# Designing a minibinder for ribonuclease VapC

The target is ribonuclease VapC from a Gemmatimonadota bacterium.

Target sequence: MTMVDEILFADTNVFLAATDRSRKHHAEARELLQAAGGGKAVLAVSGQIIREYLVVATRPVEVNGLGLAVEDALKNIDVFTRPPFLFCEESERVSRRLRDLVQTHRLTGKRVHDGNIVATMLAEGIDRLITENAGDFASFKEIEAIGLAFMRL

Starting binder sequence: DDLDDELERLRRRFRDDDDIDFDDILDAMGNSKGRKGRDGRYYVTFFVDKNGFDRIYSAEVSERLARLLPQ

Predicted starting complex, target first:
Amino acid sequence: MTMVDEILFADTNVFLAATDRSRKHHAEARELLQAAGGGKAVLAVSGQIIREYLVVATRPVEVNGLGLAVEDALKNIDVFTRPPFLFCEESERVSRRLRDLVQTHRLTGKRVHDGNIVATMLAEGIDRLITENAGDFASFKEIEAIGLAFMRL
Amino acid sequence: DDLDDELERLRRRFRDDDDIDFDDILDAMGNSKGRKGRDGRYYVTFFVDKNGFDRIYSAEVSERLARLLPQ
């Protein structure tokens, strides 16, 4: 476990874990959000993270969603898109990097979404990702994925 | 301005949350640490339970208010 003192890109499941009090890593996600903007870490997000959050947050519980009313989900994402959080644009530069990553890593299907997270990070010069599932990013050697459970600030 | 003006600003800021009592918001904020950000401004991030889920709040606060919050 290493101390982080720069910009960390936050995967969608971090914000879901902070929202859902029954999630295994809820406490760790809360602590991370509370540390954001302190001298140790700034959390970065993108439009992709916001869209993915909205999908899962408003999806019925019966099909693995959080079942939130639309208004509740929107109020939470307002927090993630303002200081002290850093919002990363999904520019043409992100698209170019995604295409390169698809070619380099032979990304198919759902893996393209993970690739777009990495592309966004690279376009912004961010090389560390916080996620519940660091293993899902293991093949992306361009970045370091850190599991939410192993996070220390 | 003084602390009363800041608390009124925060009341207006959080008024969009009609479905959560402002007293619950103040209580959650009062149990949270204010943190100095890289931009030199102070922020507080805190949570209120809503039916098993967290409503998440974050706001810029004055240094004075930040110093009154828990360590």

All structures and binding outcomes here are computed predictions, not measurements.

## Candidate 1

In the starting design, the current lead, Arg35 hydrogen-bonds to target Gln34's backbone, Tyr43 rests on target Pro83 and Pro84, and Phe47 covers target Arg30, Leu33 and Gln34. True or false: Arg35→Lys/Tyr43→Leu/Phe47→Val costs the binder some binding.

Prediction: True, much of the modelled binding is lost. No reliable bound structure emerges. Removing aromatic surface may contribute, but no single swap can be blamed.

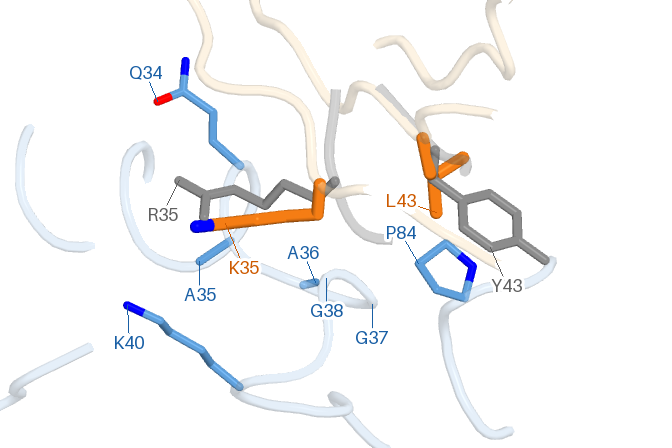
Arg35→Lys and Tyr43→Leu near target Gln34, Gly38 and Pro84, with old side chains gray, new ones orange and target residues blue. Only one of the repeated predictions is pictured each time, with dashes for its possible hydrogen bonds; the description keeps to bonds found in a majority of the models.

## Candidate 2

Binder Asp17 forms a salt bridge with target Lys75, while Arg35 meets target Gln34 and Ala35, and Tyr43 the target's proline pair. Would you expect Asp17→Glu/Arg35→Gln/Tyr43→Met to help the binder engage?

Prediction: No, it should hinder engagement. Glu17 keeps the salt bridge, Gln35 shifts to target Gly38 and Lys40, and Met43 only grazes target Gly37 and Gly38. Losing the proline contact is one plausible cause.

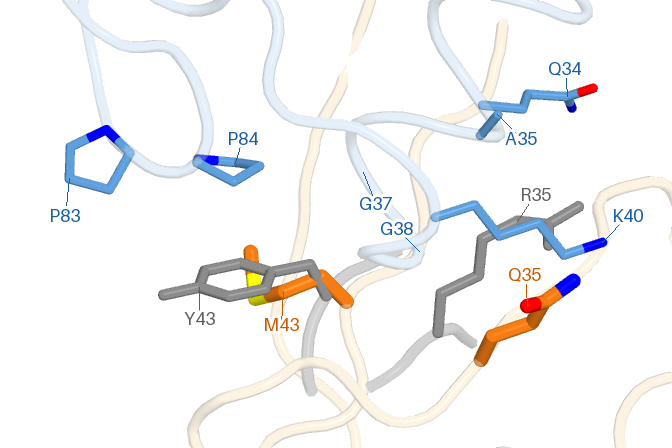
Arg35→Gln and Tyr43→Met near target Gln34, Gly38, Lys40, Pro83 and Pro84.

## Candidate 3

Binder Phe47 lies against target Arg30, Leu33 and Gln34, and Lys50 pairs with target Asp72. Before Phe47→Glu/Lys50→Arg goes on an order sheet, does it hurt binding?

Prediction: Yes, binding is expected to suffer. Arg50 keeps its pairing. Glu47 gains a salt bridge to target Arg30 and a hydrogen bond to Gln34, but leaves Leu33. These polar links apparently cannot replace the ring's hydrophobic packing.

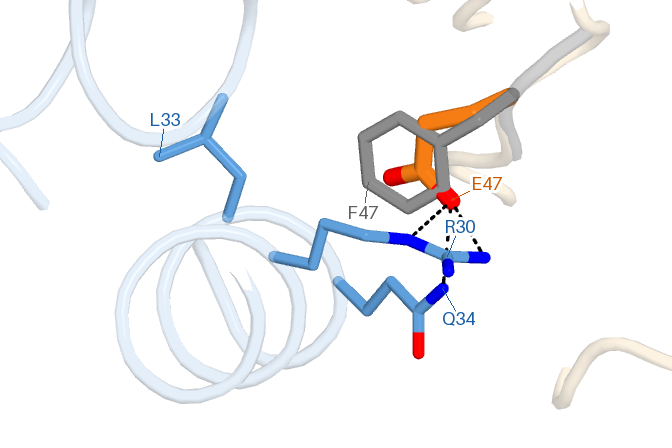
Phe47→Glu beside target Arg30, Leu33 and Gln34.

## Candidate 4

Binder Asp54 forms salt bridges with target Arg21 and Arg30 and hydrogen bonds with target Thr19, His26 and Asn76. Binder Arg55 pairs with target Asp72, and Tyr57 brushes target Val79. Would Asp54→Tyr/Arg55→His/Tyr57→Ile make a stronger or weaker binder?

Prediction: Much weaker, with no dependable complex modelled. A bulky tyrosine may not fit the polar site that holds the small aspartate, though the other swaps could contribute.

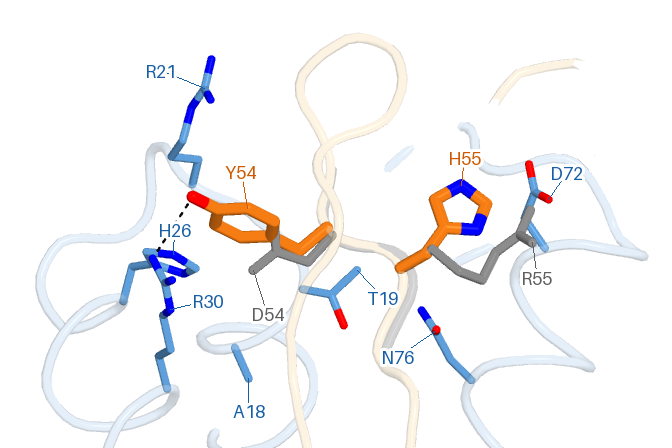
Asp54→Tyr and Arg55→His near target Arg21, His26, Arg30 and Asp72.

## Candidate 5

Binder Asp19 pairs with target Lys75 but sits near the target's like-charged Asp72. Binder Arg35 and Gly52 hydrogen-bond to the backbones of target Gln34 and Arg21, respectively. Which way does affinity move with Asp19→Arg/Arg35→Lys/Gly52→Lys?

Prediction: Computed affinity moves sharply downward. Arg19 pairs with target Asp72, but binder Lys50 loses that partner. Lys35 moves to target Gly38, and Lys52 lacks the backbone bond. The new salt bridge may merely displace an existing one, and lysine may strain a loop suited to glycine.

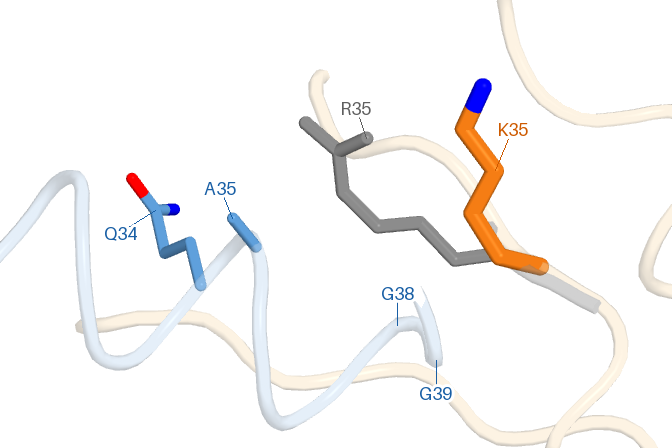
Arg35→Lys near target Gln34, Ala35 and Gly38.

## Candidate 6

Binder Phe47 and Ile56 share target Leu33, with Ile56 also reaching target Asn76, Val79 and Phe80. Binder Ser58 skims target Val79, Pro83 and Pro84. Is Phe47→Gly/Ile56→Gln/Ser58→Phe expected to increase affinity?

Prediction: No, a large decrease is expected. The binder cannot be placed reliably, probably because it gives up side chains that cover the target's hydrophobic patch.

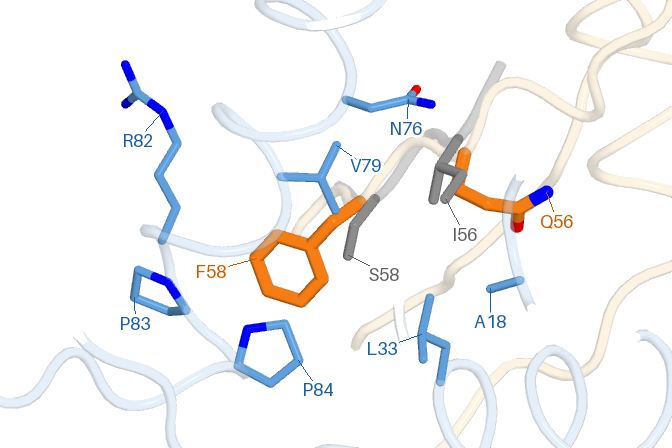
Ile56→Gln and Ser58→Phe, laid onto the current lead's pose, near target Leu33, Asn76, Val79 and Pro83.

## Candidate 7

Binder Asp16 hydrogen-bonds through its backbone to target Lys75, and Arg55 pairs with target Asp72 while lying against that same lysine. True or false: Asp16→Glu/Arg55→Ser costs the binder some binding.

Prediction: False, predicted binding is about the same, and the current lead stays. Glu16 makes no lasting contact, while Ser55 hydrogen-bonds to target Lys75. That bond and reduced repulsion from the lysine may offset the lost pairing.

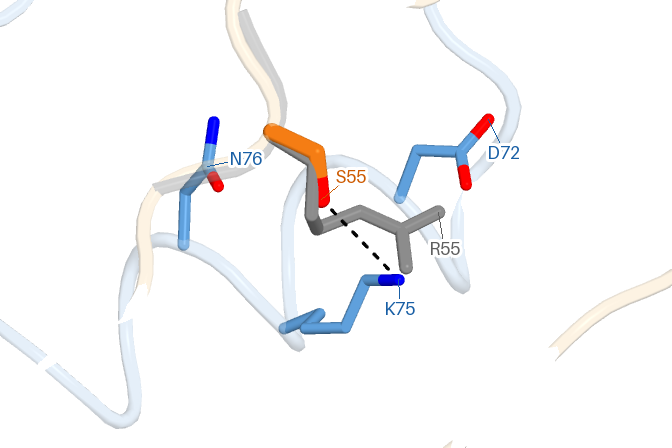
Arg55→Ser beside target Asp72, Lys75 and Asn76.

## Candidate 8

Binder Lys36 only brushes the target's Gly37–Gly39 loop, and Tyr57 scarcely reaches target Val79. Would you expect Lys36→Leu/Tyr57→Glu to help the binder engage?

Prediction: No, it should greatly hinder engagement. Both new residues remain marginal, and binder Asp16 and Asp17 lose some contact with target Lys75. The contacts do not explain so large a drop.

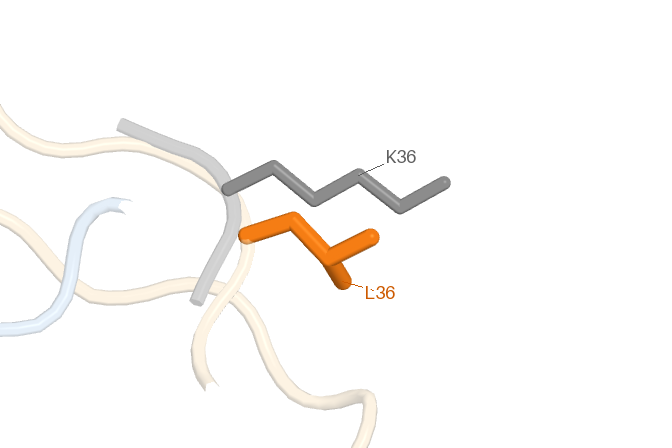
Lys36→Leu, with no target residue close enough to draw.

## Candidate 9

Binder Tyr43 sits on the target's proline pair, Asp54 links target Arg21 and Arg30, and Ile56 nestles against target Leu33, Val79 and Phe80. Before anyone orders Tyr43→His/Asp54→Pro/Ile56→Gly, does it hurt binding?

Prediction: Yes, modelled binding suffers badly, and no trustworthy pose appears. Proline lacks a backbone NH and glycine a side chain, so together they may disrupt this binder strand's bonding and packing.

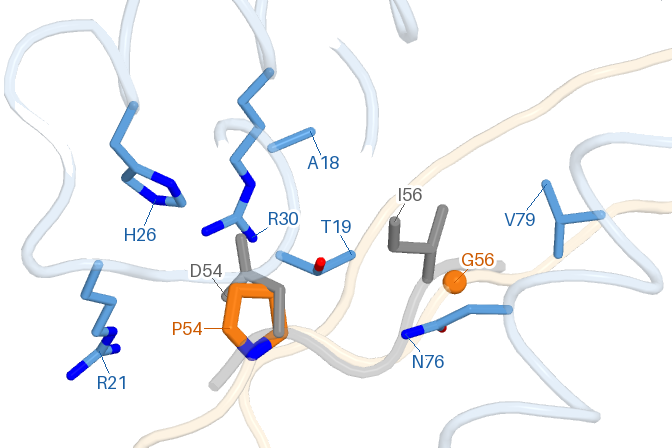
Asp54→Pro and Ile56→Gly near target Thr19, Arg21, Arg30, Asn76 and Val79.

## Candidate 10

Binder Tyr43 covers target Pro83 and Pro84, while Phe53 touches target Thr19, Asp20, Leu66 and Leu68. Would Tyr43→Leu/Phe53→Leu make a stronger or weaker binder?

Prediction: Weaker, as modelled. Leu43 meets target Gly37 and Pro84 but loses Pro83, and Leu53 loses target Thr19. Leucine is hydrophobic too, so ring size or shape probably matters at one or both sites.

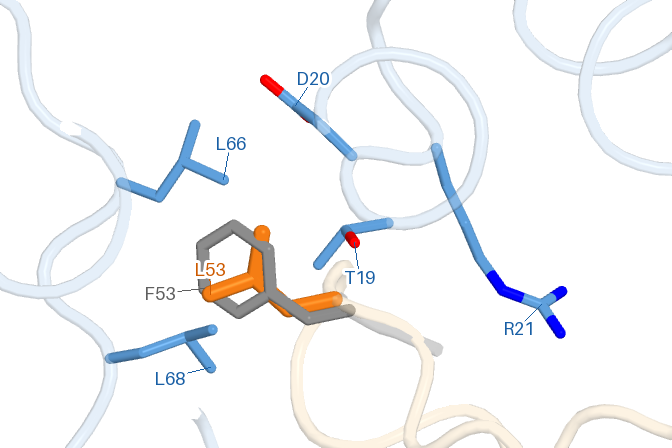
Phe53→Leu near target Thr19, Asp20, Leu66 and Leu68.

## Candidate 11

Binder Lys50 pairs with target Asp72, Phe53 leans on target Thr19 and Leu68, and Asp54 pairs with target Arg21 and Arg30. Which way does affinity move with Lys50→Arg/Phe53→Trp/Asp54→Gln?

Prediction: Computed affinity stays roughly put, so the current lead remains. Arg50 disengages, but Trp53 covers target Thr19, Leu68 and Asp72. Gln54 keeps the backbone bonds and hydrogen-bonds to target Arg30. An aromatic ring at 53 and a compact polar group at 54 may preserve enough despite the lost salt bridges.

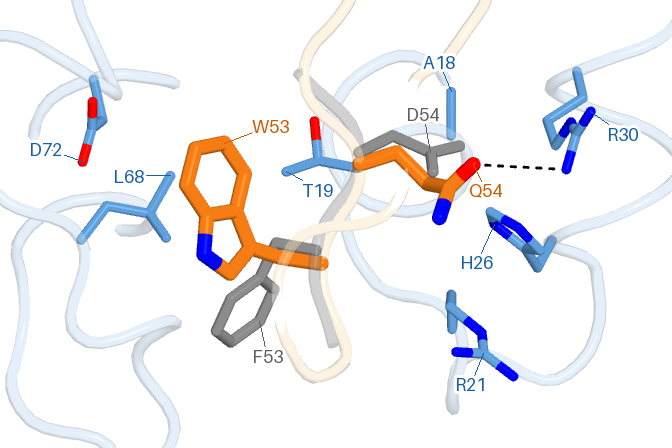
Phe53→Trp and Asp54→Gln near target Thr19, Arg21, Arg30, Leu68 and Asp72.

## Candidate 12

Binder Gly37 shares a backbone hydrogen bond with the target's own Gly37. Binder Phe47 covers the patch around target Leu33, and Phe53 the one around target Leu68. Is Gly37→Gln/Phe47→Ile/Phe53→Arg expected to increase affinity?

Prediction: No, a steep decrease is expected. Without a credible complex, the new contacts are unknown, but losing both rings is a plausible cause.

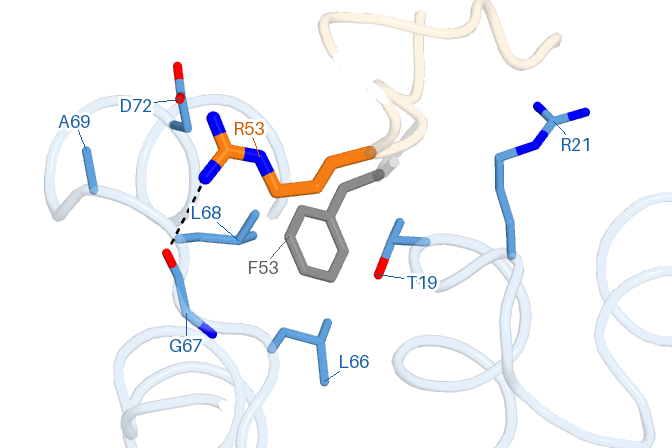
Phe53→Arg near target Thr19, Arg21, Leu68 and Asp72.

## Candidate 13

Binder Arg35 bonds to target Gln34's backbone and touches target Ala35, while Ser58 skims target Val79 and the proline pair. True or false: Arg35→Met/Ser58→Val costs the binder some binding.

Prediction: False, it gains predicted binding and becomes the current lead. Met35 lies against target Gly38, and Val58 against target Val79 and Phe85. Valine favors strands and probably suits this nonpolar patch better than serine, although neither swap is tested alone.

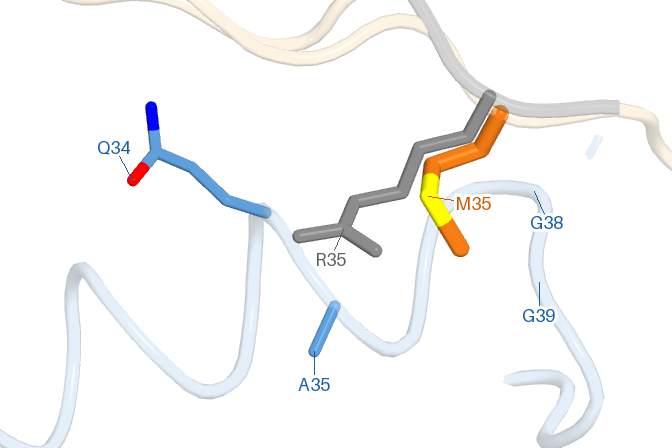
Arg35→Met near target Gln34, Ala35 and Gly38.

## Candidate 14

In the current lead, Arg38 rests on target Val42, and Asp54 makes polar links to target Arg21, His26 and Arg30. Would you expect Arg38→Lys/Asp54→Leu to help the binder engage?

Prediction: No, it should severely hinder engagement. Lys38 still meets target Val42. Leu54 keeps the backbone bonds but loses the side-chain salt bridges and hydrogen bond. Unlike glutamine, it offers these target groups no polar partner, which likely explains the drop.

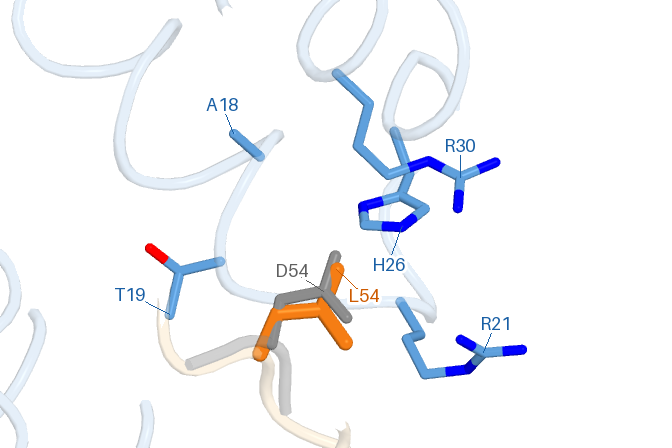
Asp54→Leu among target Thr19, Arg21, His26 and Arg30.

## Candidate 15

Binder Asp49 forms a salt bridge with target Arg21, while binder Val61 and Leu68 have no lasting target contact. Before Asp49→Glu/Val61→Ile/Leu68→Ala is ordered, does it hurt binding?

Prediction: No, it is expected to help, and this candidate becomes the current lead. Glu49 touches target Arg21 without the salt bridge, and Ile61 and Ala68 stay off the interface. Binder Phe53 gains packing against target Asp72, and Asp54 against target His26, but other polar links disappear. The contacts give no clear reason for the gain.

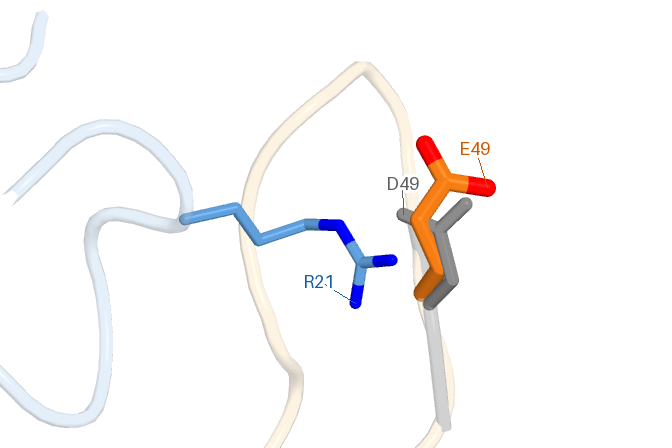
Asp49→Glu beside target Arg21.

## Candidate 16

Binder Phe46 grazes target Gln34, and Phe53 now covers target Thr19, Leu68 and Asp72. Would Phe46→Asn/Phe53→Met make a stronger or weaker binder?

Prediction: Far weaker, as modelled. Asn46 stays marginal, while Met53 trades target Asp72 for Asp20 and Leu66. Binder Asp54 and Arg55 lose their salt bridges to target Arg30 and Asp72, respectively. The ring at 53 may help seat this strand, or Phe46 may support the binder's fold.

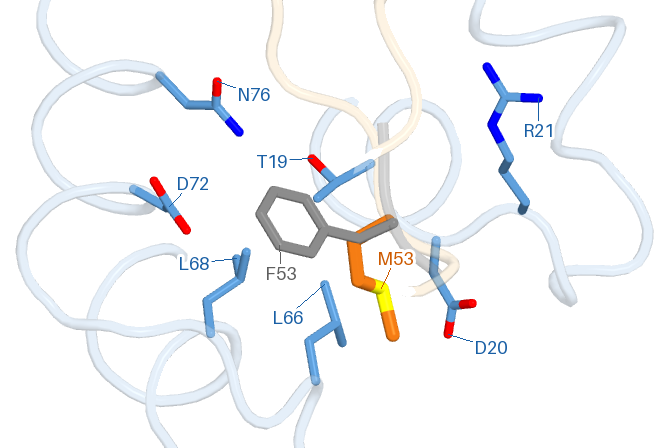
Phe53→Met near target Thr19, Asp20, Leu66, Leu68 and Asp72.

## Candidate 17

Binder Lys36 brushes target Gly38 and Gly39, while binder Asp1 and Tyr57 make no persistent target contact. Which way does affinity move with Asp1→Met/Lys36→Arg/Tyr57→Phe?

Prediction: Computed affinity moves upward, making this the current lead. Arg36 forms a backbone hydrogen bond with target Gly39, while Met1 and Phe57 stay off the interface. Binder Met35 reaches target Ala36, and binder Asp16 and Asp17 gain contact with target Lys75. A closer fit along the target's glycine loop may help, though no swap is isolated.

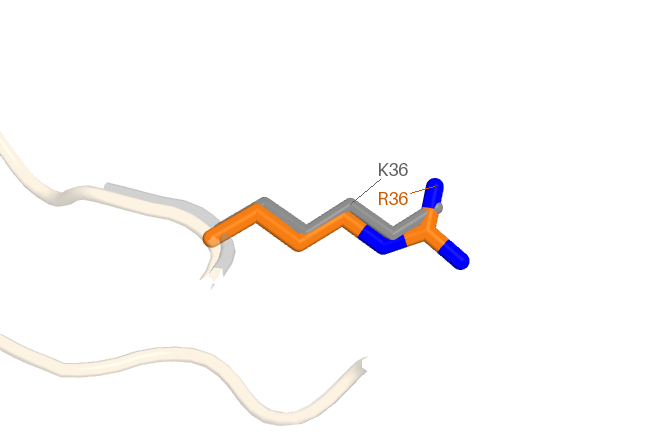
Lys36→Arg, with no target residue near enough to show.

## What this target wants

Candidate 17 is the best design overall, predicted to bind far better than the start. It carries Asp1→Met/Arg35→Met/Lys36→Arg/Asp49→Glu/Tyr57→Phe/Ser58→Val/Val61→Ile/Leu68→Ala.

Final binder sequence: MDLDDELERLRRRFRDDDDIDFDDILDAMGNSKGMRGRDGRYYVTFFVEKNGFDRIFVAEISERLARALPQ

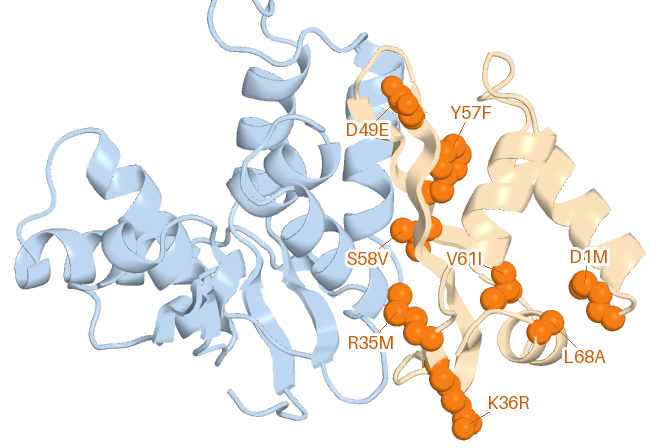
The final complex, with the target pale blue, the binder pale orange and side chains that differ from the start as orange spheres.

Because swaps always come in groups, preferences at single positions are inferences. The predictions favor binder strands that present aromatic rings: Tyr43 on target Pro83 and Pro84, Phe47 over target Arg30, Leu33 and Gln34, and Phe53, or perhaps tryptophan, against target Thr19 and Leu68. They also favor branched hydrophobic side chains, with Ile56 on target Phe80 and Val58 on target Val79 and Phe85.

At binder position 54, they favor a compact polar partner for target Arg21, His26 and Arg30: aspartate, with glutamine apparently tolerated. Binder Met35 and Arg36 appear to suit the target's glycine loop, through packing and backbone bonding respectively.

The predictions argue against removing the interface rings, making position 56 polar or tiny, or putting leucine, tyrosine or proline at 54. Several salt bridges look dispensable, and gaining one at the expense of hydrophobic packing appears a poor trade.